An arginine on one of the strands was the most striking residue of the site, a long, positively charged side chain in the company of leucines, phenylalanines and glycines. It belonged to a bacterial DUF4440 domain-containing protein, the target for a 73-residue minibinder. Every structure and every effect on binding described here was computed rather than measured.

The target sequence: MSATSCLVAFLACAHPAIKADNVEIQILDLEHQRQQAQLSGDWQTIAQLNAPDFTEIAGTGLIRTGAQNAEAMRSGVLKFDKVDYSDQEVRLYGNVAIVTGIGHRSGSFGGSAFEQRFRYTRIYARQEGGWRVVFAQTTRIEAPTP

The starting binder: MELRTVRLITAPESFPKLKRLVKKVIKDKDKVKFNPDFSSVDVRLTRSQFRELIKLISKNLDPDEFVLVVITR

Here is the predicted structure of the unmutated complex.
Amino acid sequence: MSATSCLVAFLACAHPAIKADNVEIQILDLEHQRQQAQLSGDWQTIAQLNAPDFTEIAGTGLIRTGAQNAEAMRSGVLKFDKVDYSDQEVRLYGNVAIVTGIGHRSGSFGGSAFEQRFRYTRIYARQEGGWRVVFAQTTRIEAPTP
Amino acid sequence: MELRTVRLITAPESFPKLKRLVKKVIKDKDKVKFNPDFSSVDVRLTRSQFRELIKLISKNLDPDEFVLVVITR
């Protein structure tokens, strides 16, 4: 019995890699879906990827909600031409997944061109219906030079 | 006339610039409420004024310096 119990406990611990890989794959797929939705202006998909209480801290320190971000895209004020998320790492803590990575985005804002490069953190929580983003924060990597 | 009320919020250091841009577009002081403690302004504006204001904002602020809120009243 003790050898079987140790094997069961070990298999449960050993299978976190399979479960972690499956969750990591799910999270990275959600990151890709976000990228594609941003490129296509699909603010509704982005809203579905976010939890209802999602908030973010922008690179300037400004706090935004998911609804505020969706409105910027829905109104046509914000449009992306390039969205690239790279160097991604996923850390799993039970029902929470933390993604860090590098973002490079460009597009138009009120008709004016912009370009951003930043390191980001995006936090997913397991919720009813799957993983949802509950929080994000960005840190600008390059300050604009005159 | 289709007037809408929007709230514009900036990072604190960007608020003086936002005030100047709003004043260039919206001349009727009764349609503007500045909330300096929250670095925000509420404006009632037409669609034409909204396009003009967003154009000015986009030339003077980047997308991470402000937030647009539509007031649904």
């Amino acid at each position: 019995m003790s050898a079987t119990s140790c094997l069961v406990a070990f298999l449960a611990c050993a299978h976190p890699a399979i479960k972690a890989d499956n969750v990591e794959i799910q999270i990275l797929d959600l990151e890709h879906q976000r990228q594609q939705a941003q490129l296509s202006g699909d603010w509704q998909t982005i809203a579905q990827l976010n939890a209802p209480d999602f908030t973010e801290i922008a690179g300037t320190g400004l706090i935004r909600t998911g609804a505020q971000n969706a409105e910027a895209m829905r109104s046509g004020v914000l449009k992306f031409d390039k969205v690239d998320y790279s160097d991604q790492e996923v850390r799993l803590y039970g029902n929470v997944a933390i993604v860090t990575g590098i973002g490079h985005r460009s597009g138009s804002f009120g008709g004016s061109a912009f370009e951003q490069r930043f390191r980001y953190t995006r936090i997913y929580a397991r919720q009813e219906g799957g993983w949802r983003v509950v929080f994000a924060q960005t840190t600008r990597i390059e300050a604009p030079t005159p | 006339m289709e007037l809408r009320t929007v709230r514009l919020i900036t990072a604190p250091e960007s608020f003086p610039k936002l005030k100047r841009l709003v004043k260039k577009v919206i001349k009727d002081k009764d349609k503007v409420k500045f909330n300096p403690d929250f670095s925000s302004v509420d404006v009632r504006l037409t669609r034409s004024q909204f396009r003009e204001l967003i154009k000015l904002i986009s030339k003077n602020l980047d997308p991470d310096e402000f937030v647009l809120v539509v007031i649904t009243r």

The first mutation was K23->Y, in the binder's first helix. The starting design had no reliable placement on the target, so the lysine had no contacts to speak of. For this variant, the predicted affinity improved, and it became the best design so far. The tyrosine made no lasting contact with the target, so any benefit was presumably indirect, perhaps through the binder's own fold.

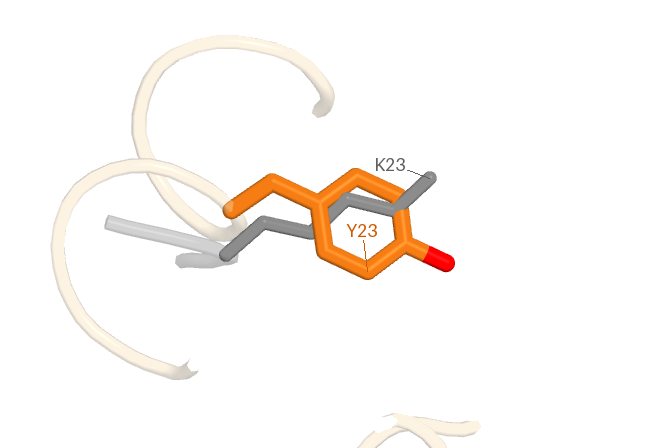
K23->Y, with the old side chain gray and the new one orange; target residues, blue in these close-ups, are too distant to appear here. The close-ups each come from a single predicted structure, whose polar contacts are dashed; the description keeps to bonds found in a majority of the models.

S58->D changed a serine in the binder's second helix that lay against target F109 and G110, hydrogen bonding to their backbone and to target S112. The mutation made for a far worse predicted binder, with no dependable docking. A serine hydroxyl can both donate and accept hydrogen bonds, whereas aspartate is larger, charged and normally only accepts, which probably suited this close approach to the backbone poorly.

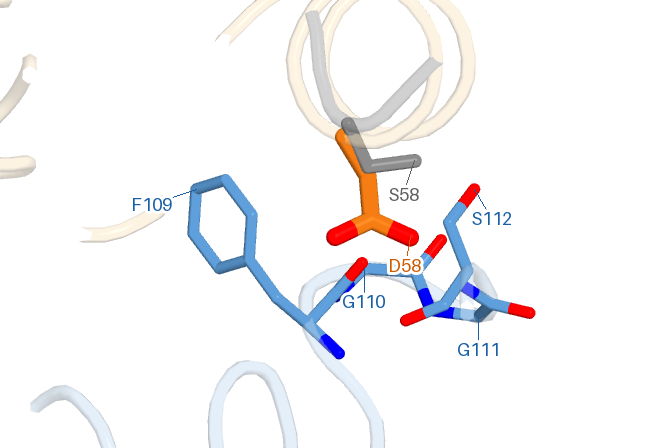
S58->D, laid onto the earlier design's pose, with target F109, G110, G111 and S112.

E65->M replaced a glutamate in the loop after that helix, where it only grazed target T60 and L62. The variant was predicted to perform worse than the best design so far, and its placement became uncertain. Such marginal contacts did not account for the loss.

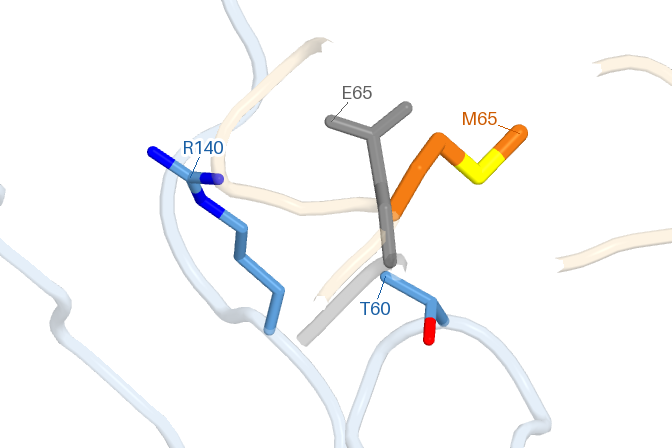
E65->M with target T60 and R140.

Back in the second helix, K59->Q exchanged a lysine that just brushed target S112. The computed affinity held roughly steady, and the lysine stayed. Glutamine brushed the same serine, suggesting that the positive charge mattered little here.

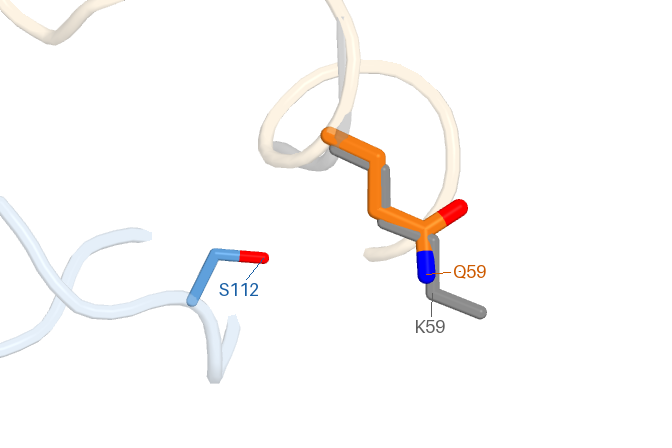
K59->Q beside target S112.

D64->E lengthened a well-connected side chain in the binder's loop. The aspartate formed a salt bridge with target R64, hydrogen bonded to target Q116, rested on target A58 and made a backbone hydrogen bond with target T60. The mutation gave a worse binder in the prediction, without a settled position on the target. Since the charge was preserved, the extra methylene likely put the carboxylate out of register with its partners.

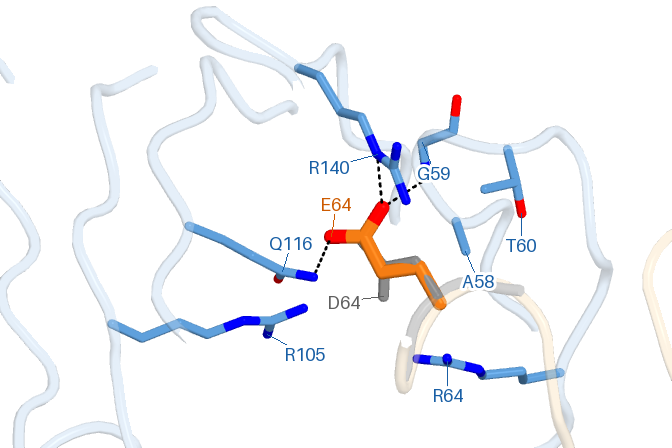
D64->E among target residues including A58, T60, R64 and Q116.

The next variant combined P63->V, D64->L and E65->S in that loop. The proline had packed against target F109 and F114 and made a backbone hydrogen bond with target R64; the aspartate held its polar network, and the glutamate skimmed target T60 and L62. The modelled performance fell far below that of the best design so far, and no convincing complex emerged. Leucine could not form the salt bridge, a plausible cause, though this variant could not separate the three mutations.

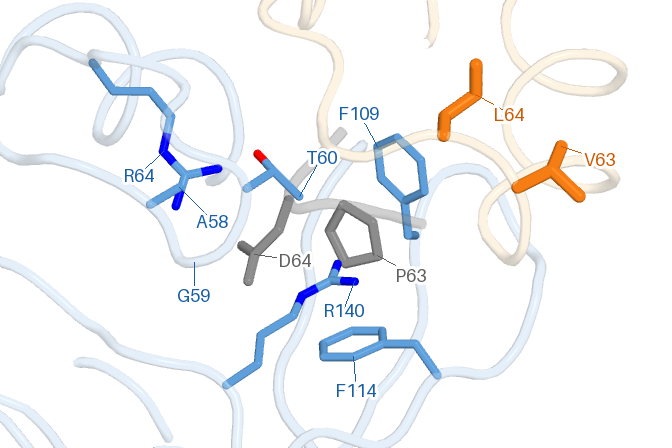
D64->L and P63->V, laid onto the earlier design's pose, with target residues including T60, R64, F109 and F114.

P63->V was then made alone, again replacing the proline that sat on the target's two phenylalanines. The predicted affinity improved, and the mutation was carried forward alongside K23->Y. Valine still packed on target F109 and F114, although the backbone hydrogen bond to target R64 was not seen in this model. A compact, branched hydrocarbon may simply have fitted the aromatic rings better. The result also pointed to the changes at binder positions 64 and 65 as the trouble in the preceding variant.

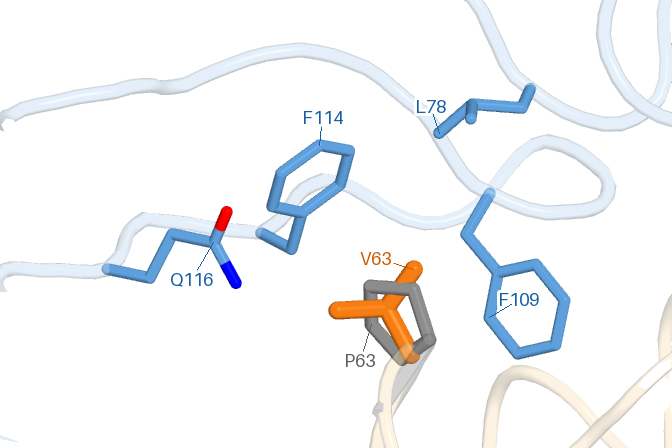
P63->V with target L78, F109, F114 and Q116.

D64->H put a ring in place of the aspartate, which now packed on target A58 and T60 while keeping its bonds to target T60, R64 and Q116. This made for a much worse predicted binder that could not be placed with confidence. Histidine is bulkier and carries no negative charge, so it probably offered neither the fit nor the partner that the target's arginine needed.

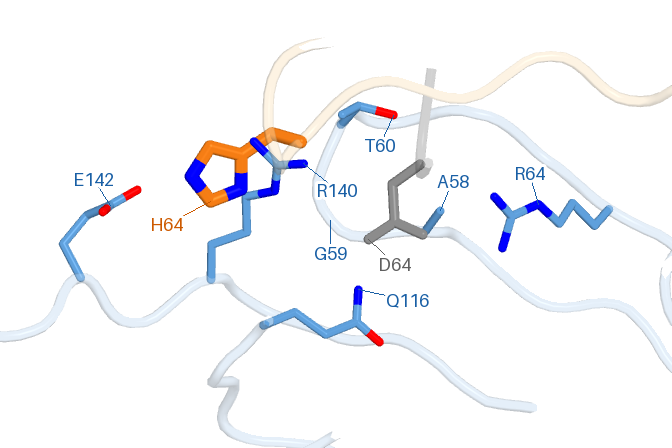
D64->H, laid onto the earlier design's pose, with target residues including T60, R64, Q116 and R140.

V63->F enlarged the binder residue lying on target F109 and F114. In the calculation, the variant performed worse than the best design so far. The phenylalanine kept both contacts, reached target R64, L78 and Q116 as well, and showed the backbone hydrogen bond to R64. Touching more of the target was evidently not enough. The ring may have crowded the arginine and glutamine on which binder D64 relied.

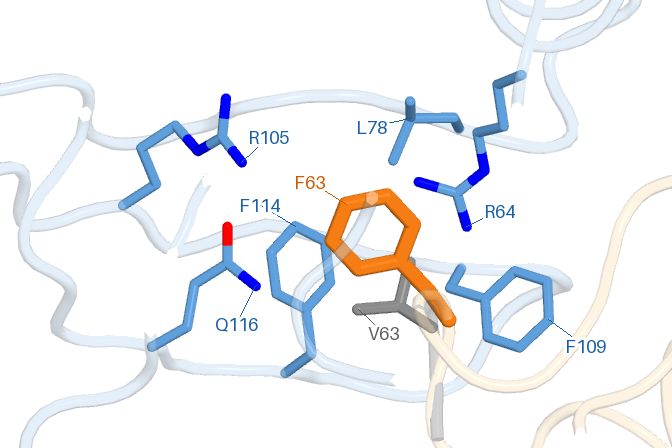
V63->F with target residues including R64, L78, F109, F114 and Q116.

I57->W, V63->E and E65->Y came together. The isoleucine, in the binder's second helix, had packed on target F109, the valine on F109 and F114, and the glutamate had lightly met target T60 and L62. The predicted affinity declined sharply, and the docking became unreliable. A carboxylate against aromatic rings and two bulky new side chains were all possible culprits, with none isolated.

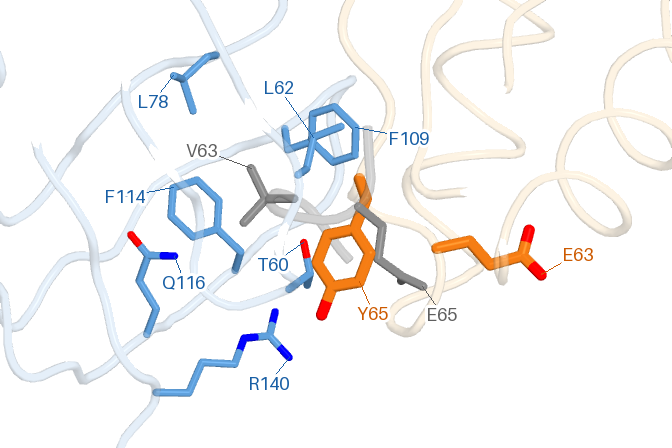
V63->E and E65->Y, laid onto the earlier design's pose, with target residues including T60, L62, F109 and F114.

I54->K altered another isoleucine in the second helix, this one resting on target V77. It made for a far worse binder by prediction, with no well-defined complex. The likely problem was a charged amine brought to a nonpolar contact.

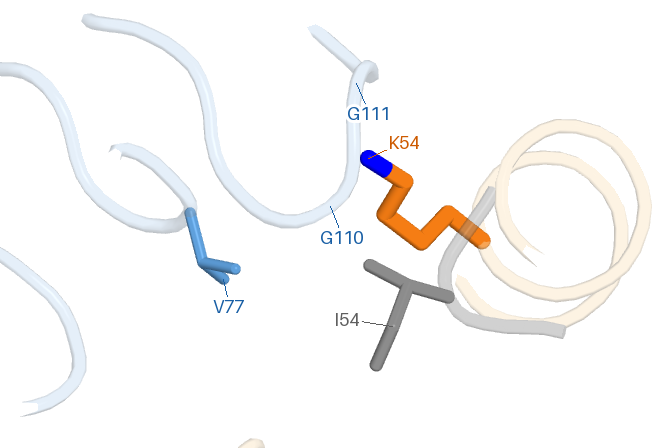
I54->K with target V77, G110 and G111.

I54->A shortened the same isoleucine on target V77 to a methyl group. The variant's expected performance was far below that of the best design so far, and it too lacked a trustworthy placement. Taken with the lysine, this suggested that the position needed both nonpolar character and enough bulk, whether to reach the valine or to support the binder's helix.

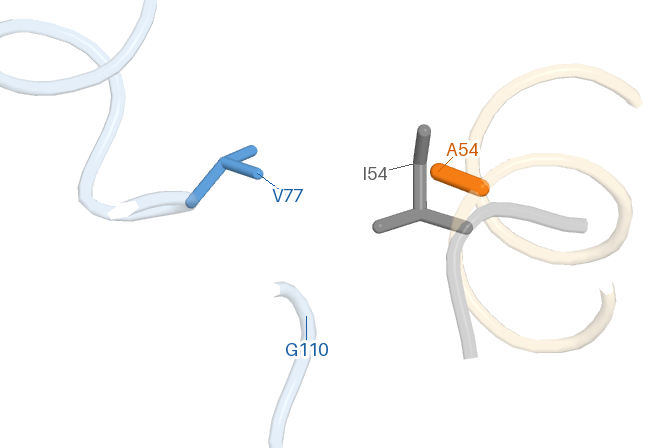
I54->A with target V77 and G110.

Another variant joined I57->A, D62->A and D64->N. Binder I57 had packed on target F109, while the loop aspartates D62 and D64 formed salt bridges with target R140 and R64, respectively. The computed affinity dropped steeply, leaving no credible binding arrangement. Both salt bridges were removed along with some hydrophobic bulk, so the loss was chemically understandable but could not be assigned to any one mutation.

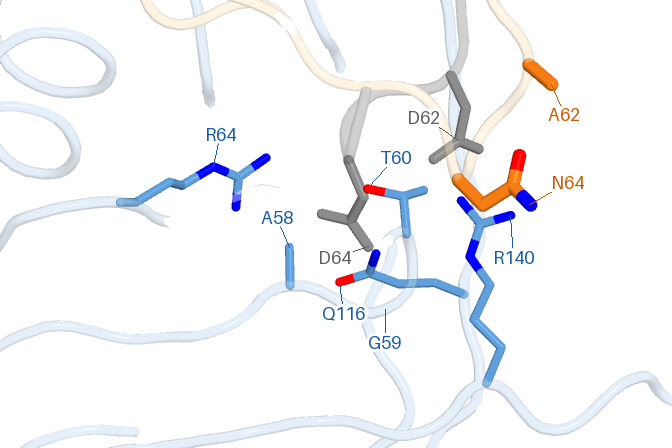
D64->N and D62->A, laid onto the earlier design's pose, with target residues including R64, Q116 and R140.

A11->L, I54->M and L68->F touched three separate parts of the binder. The alanine, in an early loop, had scarcely reached target L62; the isoleucine and the leucine, the latter on the fourth strand, both packed on target V77. Together they made for a far better predicted binder, and all three were carried forward. Binder L11 now packed on target T60 and L62, M54 kept the contact with V77, and F68 spread from V77 onto E71 and A72 in a target helix. Fuller nonpolar coverage probably explained the gain, though no single mutation could be credited. Methionine did retain the uncharged bulk that lysine and alanine had failed to supply at position 54.

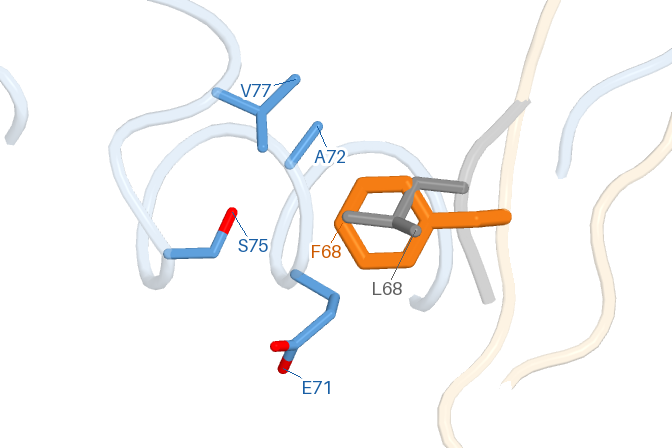
L68->F with target E71, A72, S75 and V77.

T10->I changed the neighbor of the binder's new leucine, a threonine in only glancing contact with target L62. The variant was predicted to perform worse than the best design so far. Isoleucine made the same faint contact. Elsewhere, binder I57 regained its packing on target F109, while binder V63 lost a backbone hydrogen bond to target R64 that had reappeared in the best design so far. That small rearrangement may have contributed, but the local contacts offered no explanation.

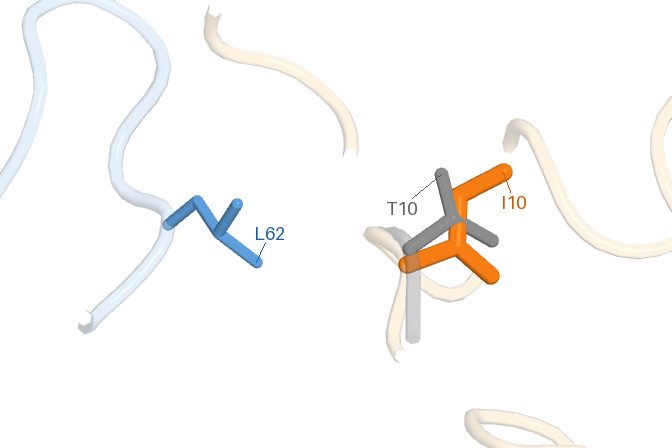
T10->I beside target L62.

V67->A trimmed a valine on the binder's fourth strand that packed on target L62, R64 and Q68. The modelled affinity was essentially unchanged, and the valine was kept. Alanine still met R64 and Q68 but no longer reached L62, so that particular contact appeared dispensable.

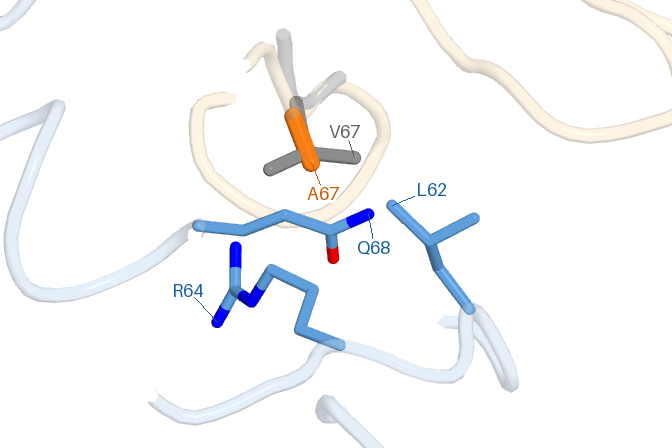
V67->A with target L62, R64 and Q68.

N35->S replaced an asparagine on the binder's second strand that had no persistent contact with the target. It left the predicted binding about the same and was not adopted. The serine also stayed clear of the target, and although binder I57 again packed on target F109, this made no evident difference.

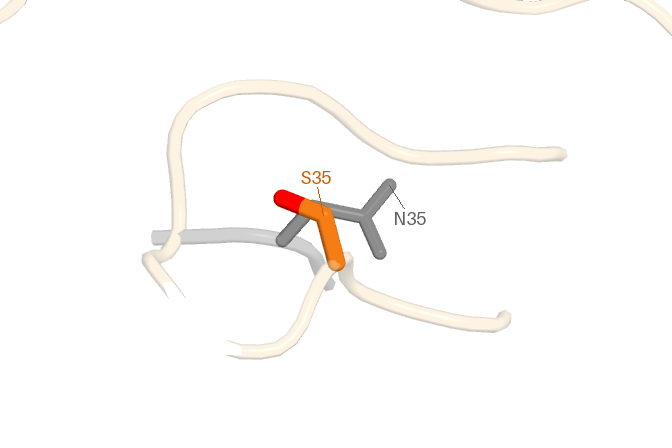
N35->S, with no target residue near enough to be drawn.

The best design overall carried A11->L, K23->Y, I54->M, P63->V and L68->F. It was predicted to bind far better than the starting design, and its modelled interface was well defined.

Its sequence: MELRTVRLITLPESFPKLKRLVYKVIKDKDKVKFNPDFSSVDVRLTRSQFRELMKLISKNLDVDEFVFVVITR

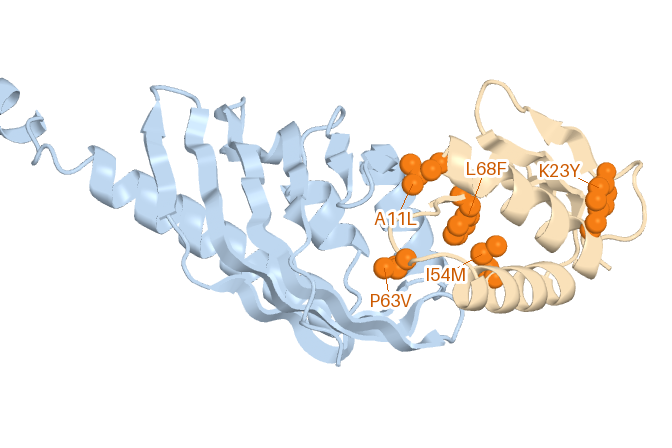
The final complex, with the target pale blue, the binder pale orange and the side chains that differ from the start as orange spheres.

The predictions favored a binder with a few precisely placed polar groups amid well-sized nonpolar ones. Aspartate at binder position 64, pairing with target R64 and hydrogen bonding to Q116, was preferred even over glutamate. Serine at 58 suited the backbone of target F109 and G110, where aspartate did not. Binder D62 supplied a further salt bridge to target R140, though it was never tested alone.

On the nonpolar side, the models favored a compact valine at binder position 63 against target F109 and F114, and a substantial hydrophobic residue at 54 against target V77. Leucine at 11 and phenylalanine at 68, introduced together with methionine at 54, extended the packing toward target L62 and the helix bearing E71 and A72. Tyrosine at 23 helped without a steady target contact, while binder positions 35, 59 and 67 tolerated the substitutions tried. The predictions argued against disturbing D64 or S58, putting a large ring at 63, or placing a lysine or a very small side chain at 54, and they gave no support to adding hydrophobic residues at the lightly touching positions 10 and 65.